The binder covers a surface of the PemK-like protein made up of a loop with exposed tryptophan and proline side chains, the hydrophobic face of a helix, and a stretch of accessible backbone flanked by charged residues. The binder is a nanobody, and it meets this surface with its three CDR loops and part of its framework.

Target sequence: MSTAEPLAQGSIVWVEFDSRQEQGGRRPAVIVAGDDYLEVVNTRLIVVPVTSVDRGWPSRVEVTGGDLGQPSWAMTEQIRTVSRSRVVDRAGSVDAVTLRQIRTWVRDFLDRAIR

Starting design: QVQLQESGGGLVQPGGSLRLSCAASGRTDRILGDSWFRQAPGKEREFVAVAYAASGKLFYADSVQGRFTVSRDDAKNTVYLQMNSLKPEDTAVYYCAILVLTEEISIETYWGQGTQVTVSS

Structure prediction before any mutation:
């Protein structure tokens, strides 16, 4: 039997976001930071928050995989850095299809900085 | 800091057309996408259209596909929404929203104050 996996790109975590922000409160989020970031930066995570409300945003990727228990969308256009101290629980990991779609949107948003 | 100003709303009969404008000022060199949303009375805000800066891709909500066109004038730092074949169900306050990359590897959304579009006979 496998044990609990370490946090990785694609892990779903529950995060306590700042309540004064539009997307505040306790929400799930998908880790999009890669292995090198996670190994070196031990105080922060780069995540995309998850919502249960579909308002038709093209950048919001339907989540498959994990333990969220209801239809959910990863809001790639709401990517943000959060403190690891705000992580309050885990909910598995998104599957490979979801992760690939999230990575594509994130890459496209950040591509100019990389080029 | 980015400031947005919408304009071009008004009253129009069904089948008519309007062109909305959204002018951005401030720190605009980190804008990743320009979008339009709308909110009808008693309803939640909903996505209408977006133009992404890097990819050049355009996306539209199903309800406006083929009737609305989003475009940009980079020299004026302005995004437009051309609305044709307007229907009463298009009545709403229209908001422009832009996605801005911050130094913290975060994308923040900035919203305009909204412009009213009313479609009635």
């Amino acid at each position: 039997m496998s044990t609990a996996e370490p946090l990785a790109q694609g892990s779903i975590v529950w995060v306590e976001f700042d309540s004064r922000q539009e997307q505040g409160g306790r929400r799930p989020a998908v880790i999009v930071a890669g292995d090198d970031y996670l190994e070196v930066v031990n105080t922060r995570l780069i995540v995309v928050p998850v919502t249960s409300v579909d308002r038709g945003w093209p950048s919001r990727v339907e989540v498959t995989g994990g333990d969220l228990g209801q239809p959910s969308w990863a809001m790639t256009e709401q990517i943000r850095t959060v403190s690891r101290s705000r992580v309050v629980d885990r909910a598995g990991s998104v599957d490979a299809v979801t992760l690939r779609q999230i990575r594509t949107w994130v890459r496209d948003f950040l591509d100019r900085a990389i080029r | 800091q980015v400031q947005l100003q919408e304009s071009g709303g008004g009253l129009v009969q069904p089948g008519g057309s309007l062109r909305l404008s959204c002018a951005a000022s401030g720190r605009t060199d980190r804008i990743l996408g320009d979008s339009w949303f709308r909110q009808a009375p008693g309803k939640e805000r909903e996505f209408v259209a977006v133009a992404y800066a890097a990819s050049g891709k355009l996306f539209y909500a199903d309800s406006v596909q083929g009737r609305f066109t989003v475009s940009r004038d980079d020299a004026k730092n302005t995004v437009y929404l051309q609305m044709n074949s307007l229907k009463p169900e298009d009545t709403a306050v229209y908001y422009c929203a832009i996605l801005v990359l911050t130094e913290e590897i975060s994308i923040e959304t900035y919203w305009g104050q909204g412009t009213q579009v009313t479609v009635s006979s």

All structures and outcomes here come from computation, and none has been measured in the laboratory. Residues are numbered sequentially along each chain, without an antibody numbering scheme. Each trial is compared with the parent, the best design up to that point.

## Trial 1: L99I and I107L

Two CDR3 residues exchange isomers in L99I and I107L. In the parent, both lie against target Glu77 and Phe109, and Ile107 also meets target Ile79 through side-chain contact and a backbone hydrogen bond. The variant ranks lower and is dropped. It has no reliable predicted pose. Since size and hydrophobicity are conserved, branching probably matters at one or both positions.

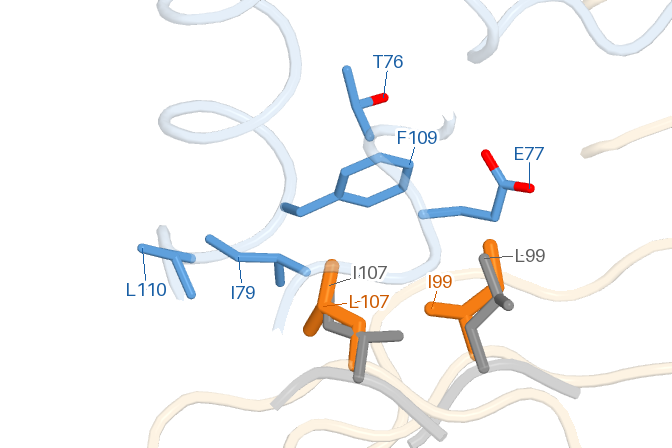
L99I and I107L near target Glu77, Ile79 and Phe109, with old side chains in gray, new ones in orange and target residues in blue. Each close-up shows one of several predicted models, with close polar atoms joined by dashes; some don't hold up in repeat predictions, and the text doesn't count them.

## Trial 2: F59H

F59H alters a CDR2 phenylalanine that rests on target Pro58 and Trp105. The calculation disfavors the mutation, so Phe59 stays. The new complex is too uncertain to inspect, but a smaller, more polar ring is plausibly a poorer partner for these largely nonpolar residues.

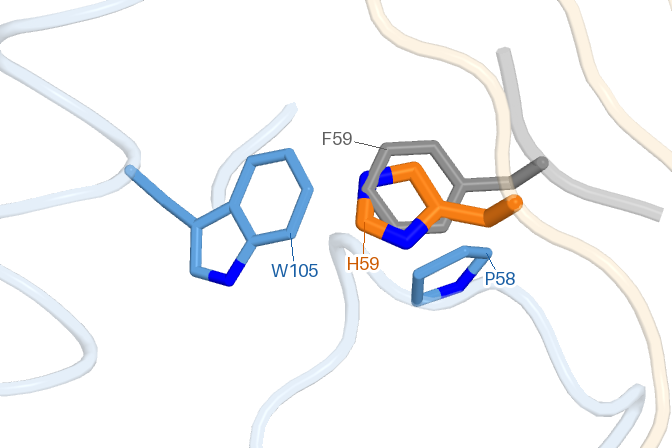
F59H beside target Pro58 and Trp105.

## Trial 3: Y52F and A54G

Y52F and A54G both fall in CDR2. Binder Tyr52 contacts target Pro58, Trp105 and Phe109 and hydrogen-bonds to target Ser59, while binder Ala54 only grazes target Asp108 and Arg112. The pair ranks higher and becomes the parent.

Phe52 keeps the ring contacts without the hydrogen bond, and the Gly54 backbone bonds to target Arg115. Elsewhere, binder Leu99 loses contact with target Phe109, and binder Trp111 with target Trp57. Glycine may let the loop settle closer to the target, but neither mutation can be credited alone.

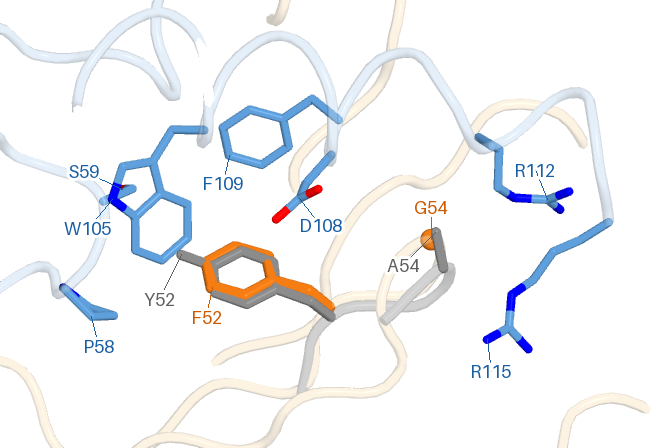
Y52F and A54G with target Pro58, Ser59, Trp105, Phe109 and Arg115.

## Trial 4: R30G

R30G removes a CDR1 arginine that has no consistent contact with the target. This design ranks far lower and is discarded. It cannot be placed with confidence, and the contacts do not explain the loss. One possibility is that glycine loosens CDR1.

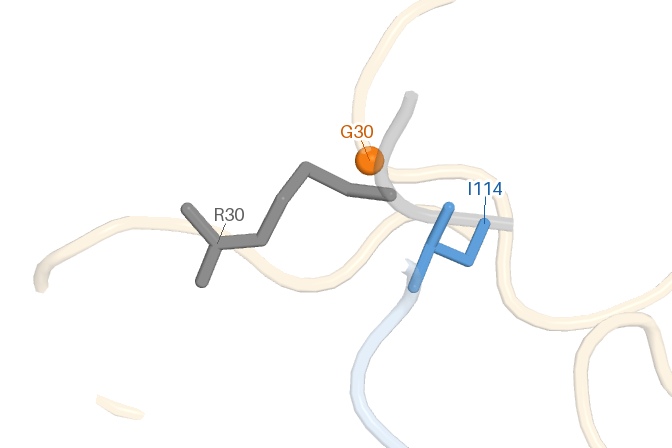
R30G shown with target Ile114.

## Trial 5: I107F

I107F puts an aromatic ring in CDR3, where isoleucine fits among target Glu77, Ile79 and Phe109 and its backbone bonds to target Ile79 and Arg80. The mutation is strongly disfavored by the calculation, and Ile107 remains. No dependable pose emerges. The ring is probably too bulky to let the two backbones pair.

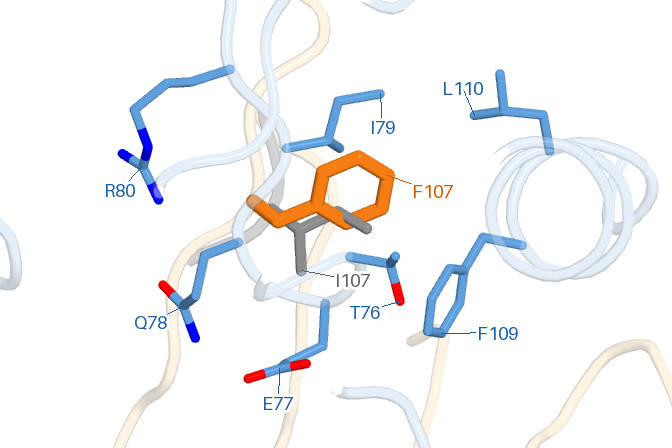
I107F laid onto the parent's pose, among target Glu77, Ile79, Arg80 and Phe109.

## Trial 6: S106D

S106D adds a negative charge to CDR3. The parent's serine lies along target Arg80 and hydrogen-bonds to the backbone of target Thr81. The variant ranks lower, leaving the parent unchanged, and its placement is uncertain. Despite the nearby arginine, aspartate may fit poorly because it is costly to strip of water and cannot donate a side-chain hydrogen bond.

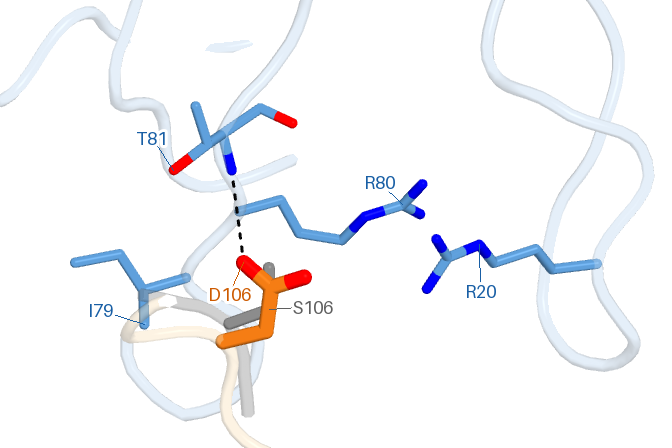
S106D near target Arg20, Arg80 and Thr81.

## Trial 7: I107Y

With I107Y, tyrosine replaces the CDR3 isoleucine that touches target Glu77, Ile79 and Phe109 and pairs with the target backbone. The result ranks far below the parent and is not kept. Its contacts cannot be assigned reliably. As with phenylalanine, crowding is the likely cause, and the added hydroxyl brings no evident rescue.

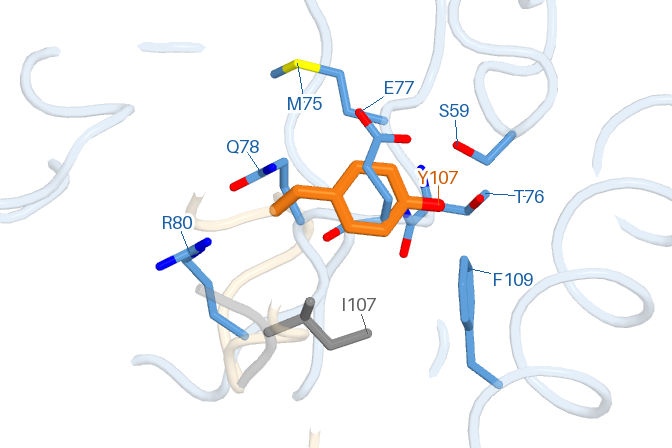
I107Y overlaid on the parent's pose, with target Glu77, Gln78, Arg80 and Phe109.

## Trial 8: L32V

L32V shortens a CDR1 leucine that, in the current parent, leans on target Arg112. The calculation favors this mutation, and it is carried forward. Val32 contacts target Phe109 instead, as Leu32 does in the starting design. A compact hydrophobic side chain on an aromatic ring is plausibly a better match than a longer one against a flexible arginine.

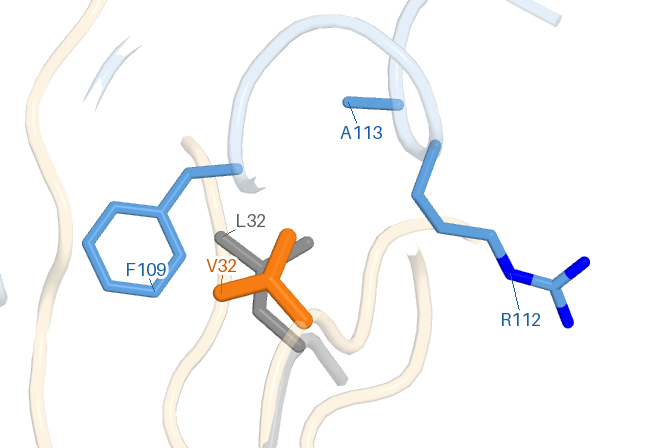
L32V with target Phe109, Arg112 and Ala113.

## Trial 9: D29S and F52Y

D29S replaces a CDR1 aspartate with no stable target contact, and F52Y returns the hydroxyl to the CDR2 ring that sits against target Pro58, Trp105 and Phe109. Together they rank higher, giving a new parent.

Tyr52 retains those contacts, touches target Ser59 and hydrogen-bonds to both its side chain and its backbone. Binder Ser29 finds no lasting partner. The added bonds are a reasonable explanation, although an indirect contribution from D29S cannot be excluded.

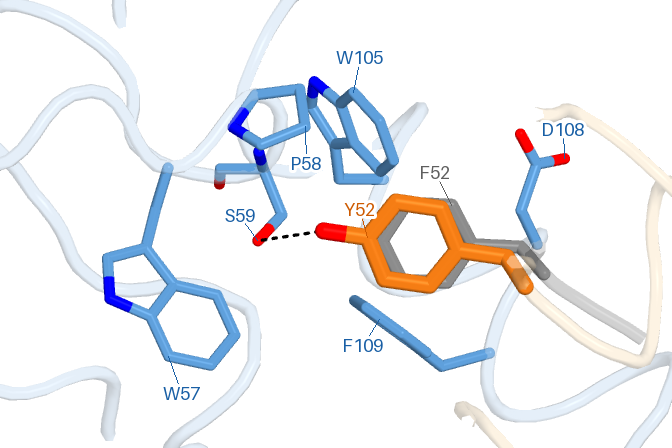
F52Y among target Pro58, Ser59, Trp105 and Phe109.

## Trial 10: K57E and L99V

K57E reverses the charge of a CDR2 lysine that forms a salt bridge with target Asp108. L99V trims a CDR3 leucine in contact with target Trp57 and Glu77. The calculation strongly disfavors the combination, which is set aside without a trustworthy pose. Glutamate may repel target Asp108 and valine may fall short of the leucine's partners, but the two effects cannot be separated.

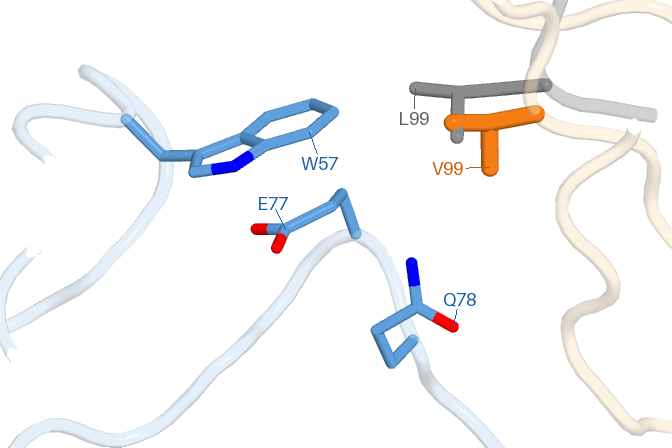
L99V placed on the parent's pose, beside target Trp57, Glu77 and Gln78.

## Trial 11: Y52H and L99R

Y52H changes the CDR2 tyrosine that bonds to target Ser59 and touches target Pro58, Trp105 and Phe109. L99R puts a charge where the CDR3 leucine meets target Trp57 and Glu77. The variant ranks much lower, so the parent stands. No convincing complex is predicted. Either mutation could disrupt nonpolar packing, and any attraction between the arginine and target Glu77 appears insufficient to compensate.

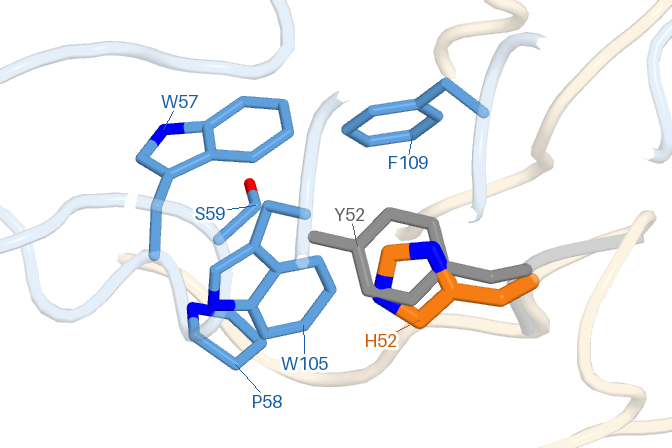
Y52H laid onto the parent's pose, with target Pro58, Ser59, Trp105 and Phe109.

## Trial 12: L101D

L101D substitutes aspartate for a CDR3 leucine lying against target Leu110 and Ala113. It is heavily disfavored by the calculation, and the leucine is retained. The variant's pose is unresolved, but a carboxylate would probably lose the hydrophobic contact and gain no partner in these nonpolar side chains.

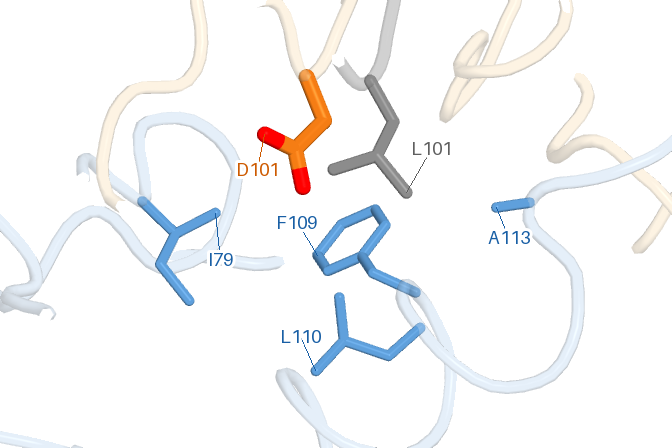
L101D superimposed on the parent's pose, near target Phe109, Leu110 and Ala113.

## Trial 13: A53P

A53P introduces proline at a CDR2 alanine that only brushes target Arg112 and Arg115. The design ranks higher and takes over as the parent. Pro53 makes marginal contact with target Ala113, while binder Tyr52 loses its packing against target Ser59 and its bond to that residue's backbone. These contacts do not account for the gain, which may reflect a subtle shift in the loop.

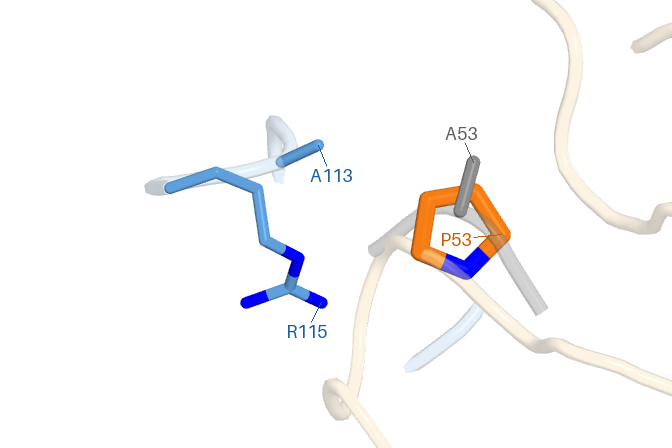
A53P with target Ala113 and Arg115.

## Trial 14: G33A and P53V

G33A adds a methyl group to a CDR1 glycine with no persistent target contact, and P53V replaces the CDR2 proline that skims target Ala113. The pair ranks lower and is not adopted. Ala33 stays clear of the target, Val53 lightly touches target Arg112, and binder Tyr52 regains its fuller contact with target Ser59. Nothing in these contacts explains the decline.

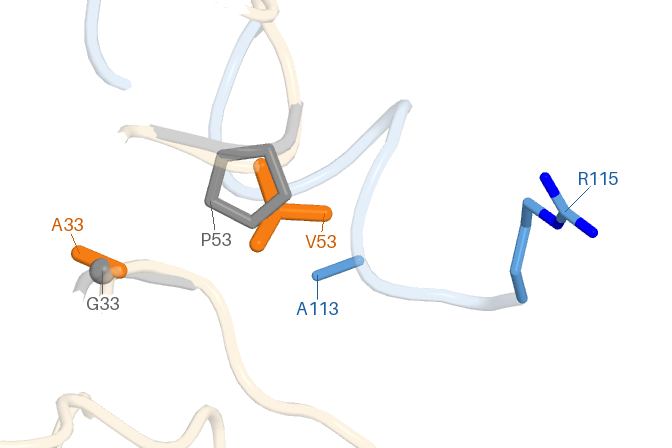
P53V and G33A shown with target Ala113 and Arg115.

## Trial 15: P53V and V100I

Here P53V is paired with V100I in CDR3. Binder Pro53 only just reaches target Ala113, and binder Val100 has no regular target partner. The ranking is essentially unchanged, and the parent is kept. Val53 rests against target Arg112, Ile100 remains unengaged, and binder Tyr52 again recovers its contacts with target Ser59. The extra contacts seem to bring no net benefit.

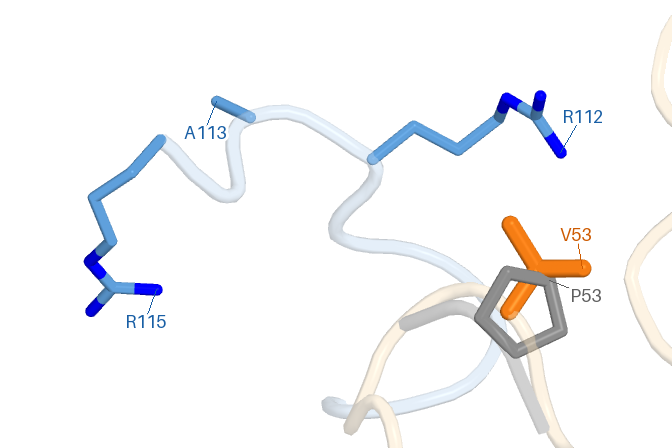
P53V beside target Arg112, Ala113 and Arg115.

## Trial 16: P53V

P53V alone replaces the proline at the fringe of target Ala113. The variant ranks about level with the parent, so Pro53 stays. Val53 grazes target Arg112, and the same contacts return between binder Tyr52 and target Ser59. Because valine is neutral by itself, G33A is the likely source of the loss in trial 14, perhaps because CDR1 needs glycine's small size or backbone freedom.

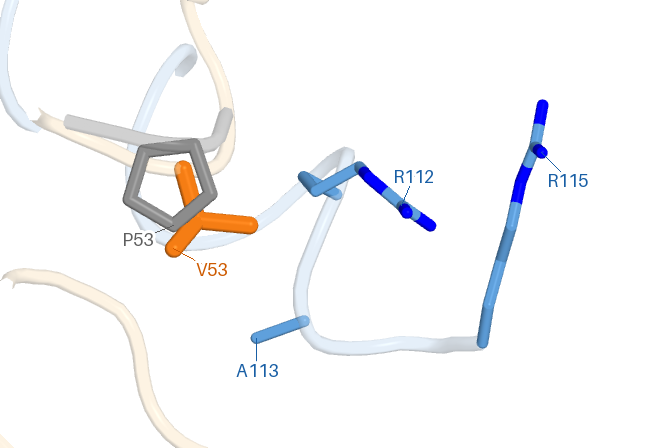
P53V with target Arg112, Ala113 and Arg115.

## Trial 17: D34M and S106N

D34M changes a CDR1 aspartate that does not steadily engage the target. S106N enlarges the CDR3 serine that touches target Arg80 and bonds to the backbone of target Thr81. The calculation shows no clear preference, and neither mutation is retained.

Asn106 reproduces the serine's interactions, Met34 has no stable contact, and binder Ile105 loses a backbone hydrogen bond to target Thr81. Tolerance of asparagine in this pair suggests that the similarly sized aspartate suffers from its charge or its lack of a donor.

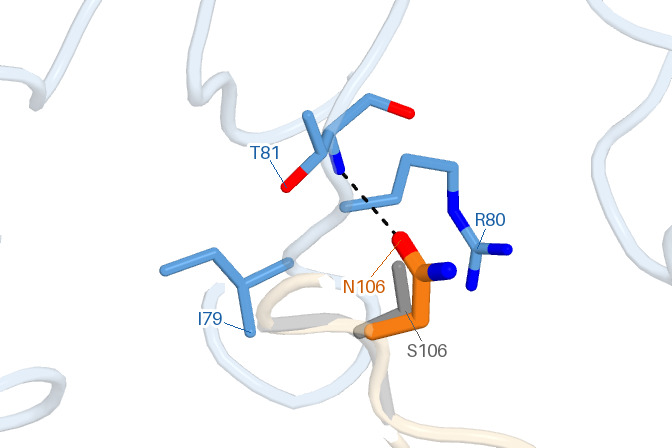
S106N next to target Ile79, Arg80 and Thr81.

## Trial 18: P53F

P53F places a large ring where the CDR2 proline faintly contacts target Ala113. It ranks about the same as the parent, which is kept. Phe53 makes no sustained target contact, binder Tyr52 regains its contacts with target Ser59, and binder Asp74 forms a salt bridge with target Arg115. With proline, valine and phenylalanine ranking alike, the gain over alanine is unlikely to depend on proline's rigidity alone.

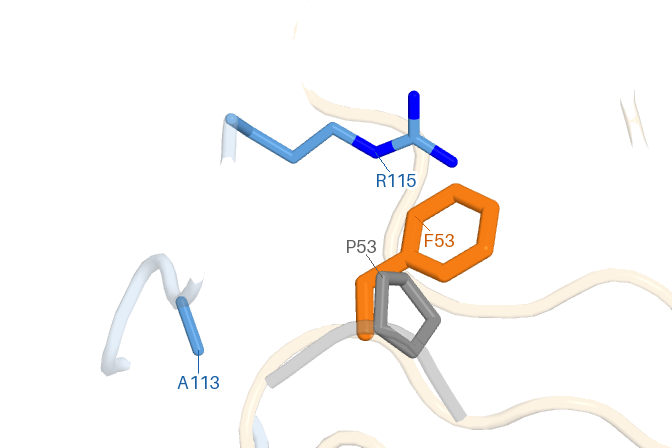
P53F shown with target Ala113 and Arg115.

## The resulting design

The best design overall comes from trial 13. It carries D29S, L32V, A53P and A54G, with Tyr52 restored. It ranks far higher than the starting design, and its interface is predicted with confidence.

Final sequence: QVQLQESGGGLVQPGGSLRLSCAASGRTSRIVGDSWFRQAPGKEREFVAVAYPGSGKLFYADSVQGRFTVSRDDAKNTVYLQMNSLKPEDTAVYYCAILVLTEEISIETYWGQGTQVTVSS

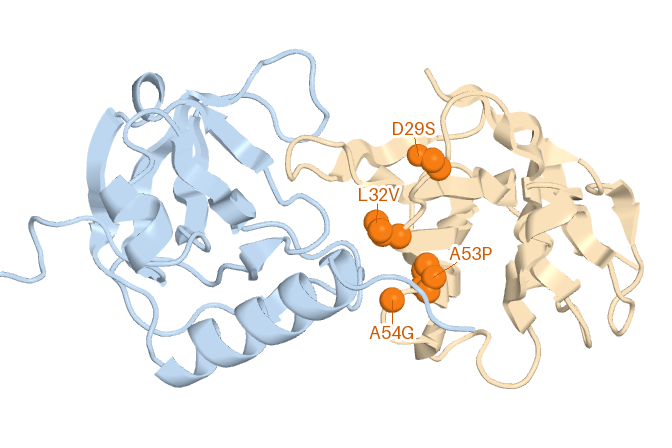
The final complex, with the target in pale blue, the binder in pale orange and side chains that differ from the start as orange spheres.

The predictions favor a CDR3 that pairs with the target backbone, through binder Ile105 to target Thr81 and binder Ile107 to target Ile79. Isoleucine is the preferred residue among those tried at binder position 107, with a small, neutral hydrogen-bonding side chain at 106. Binder Leu99 covers target Trp57 and Glu77, binder Leu101 supplies a hydrophobic partner for target Leu110, and binder Thr109 hydrogen-bonds to target Gln78.

Over target Pro58, Trp105 and Phe109, the favored design places the aromatic rings of Tyr52 and Phe59 and the compact Val32, with the tyrosine also bonding to target Ser59. Framework Phe37 and Phe47 cover the target loop from Gly56 to Pro58, although neither is varied here. Binder position 53 is peripheral and accepts quite different side chains.

The predictions argue against aromatic bulk at binder position 107, aspartate at 101 or 106, histidine at 59, glycine at 30 and probably alanine at 33. Reversing the charge of binder Lys57, replacing Leu99 and putting histidine at 52 also appear best avoided, though that evidence comes only from paired mutations.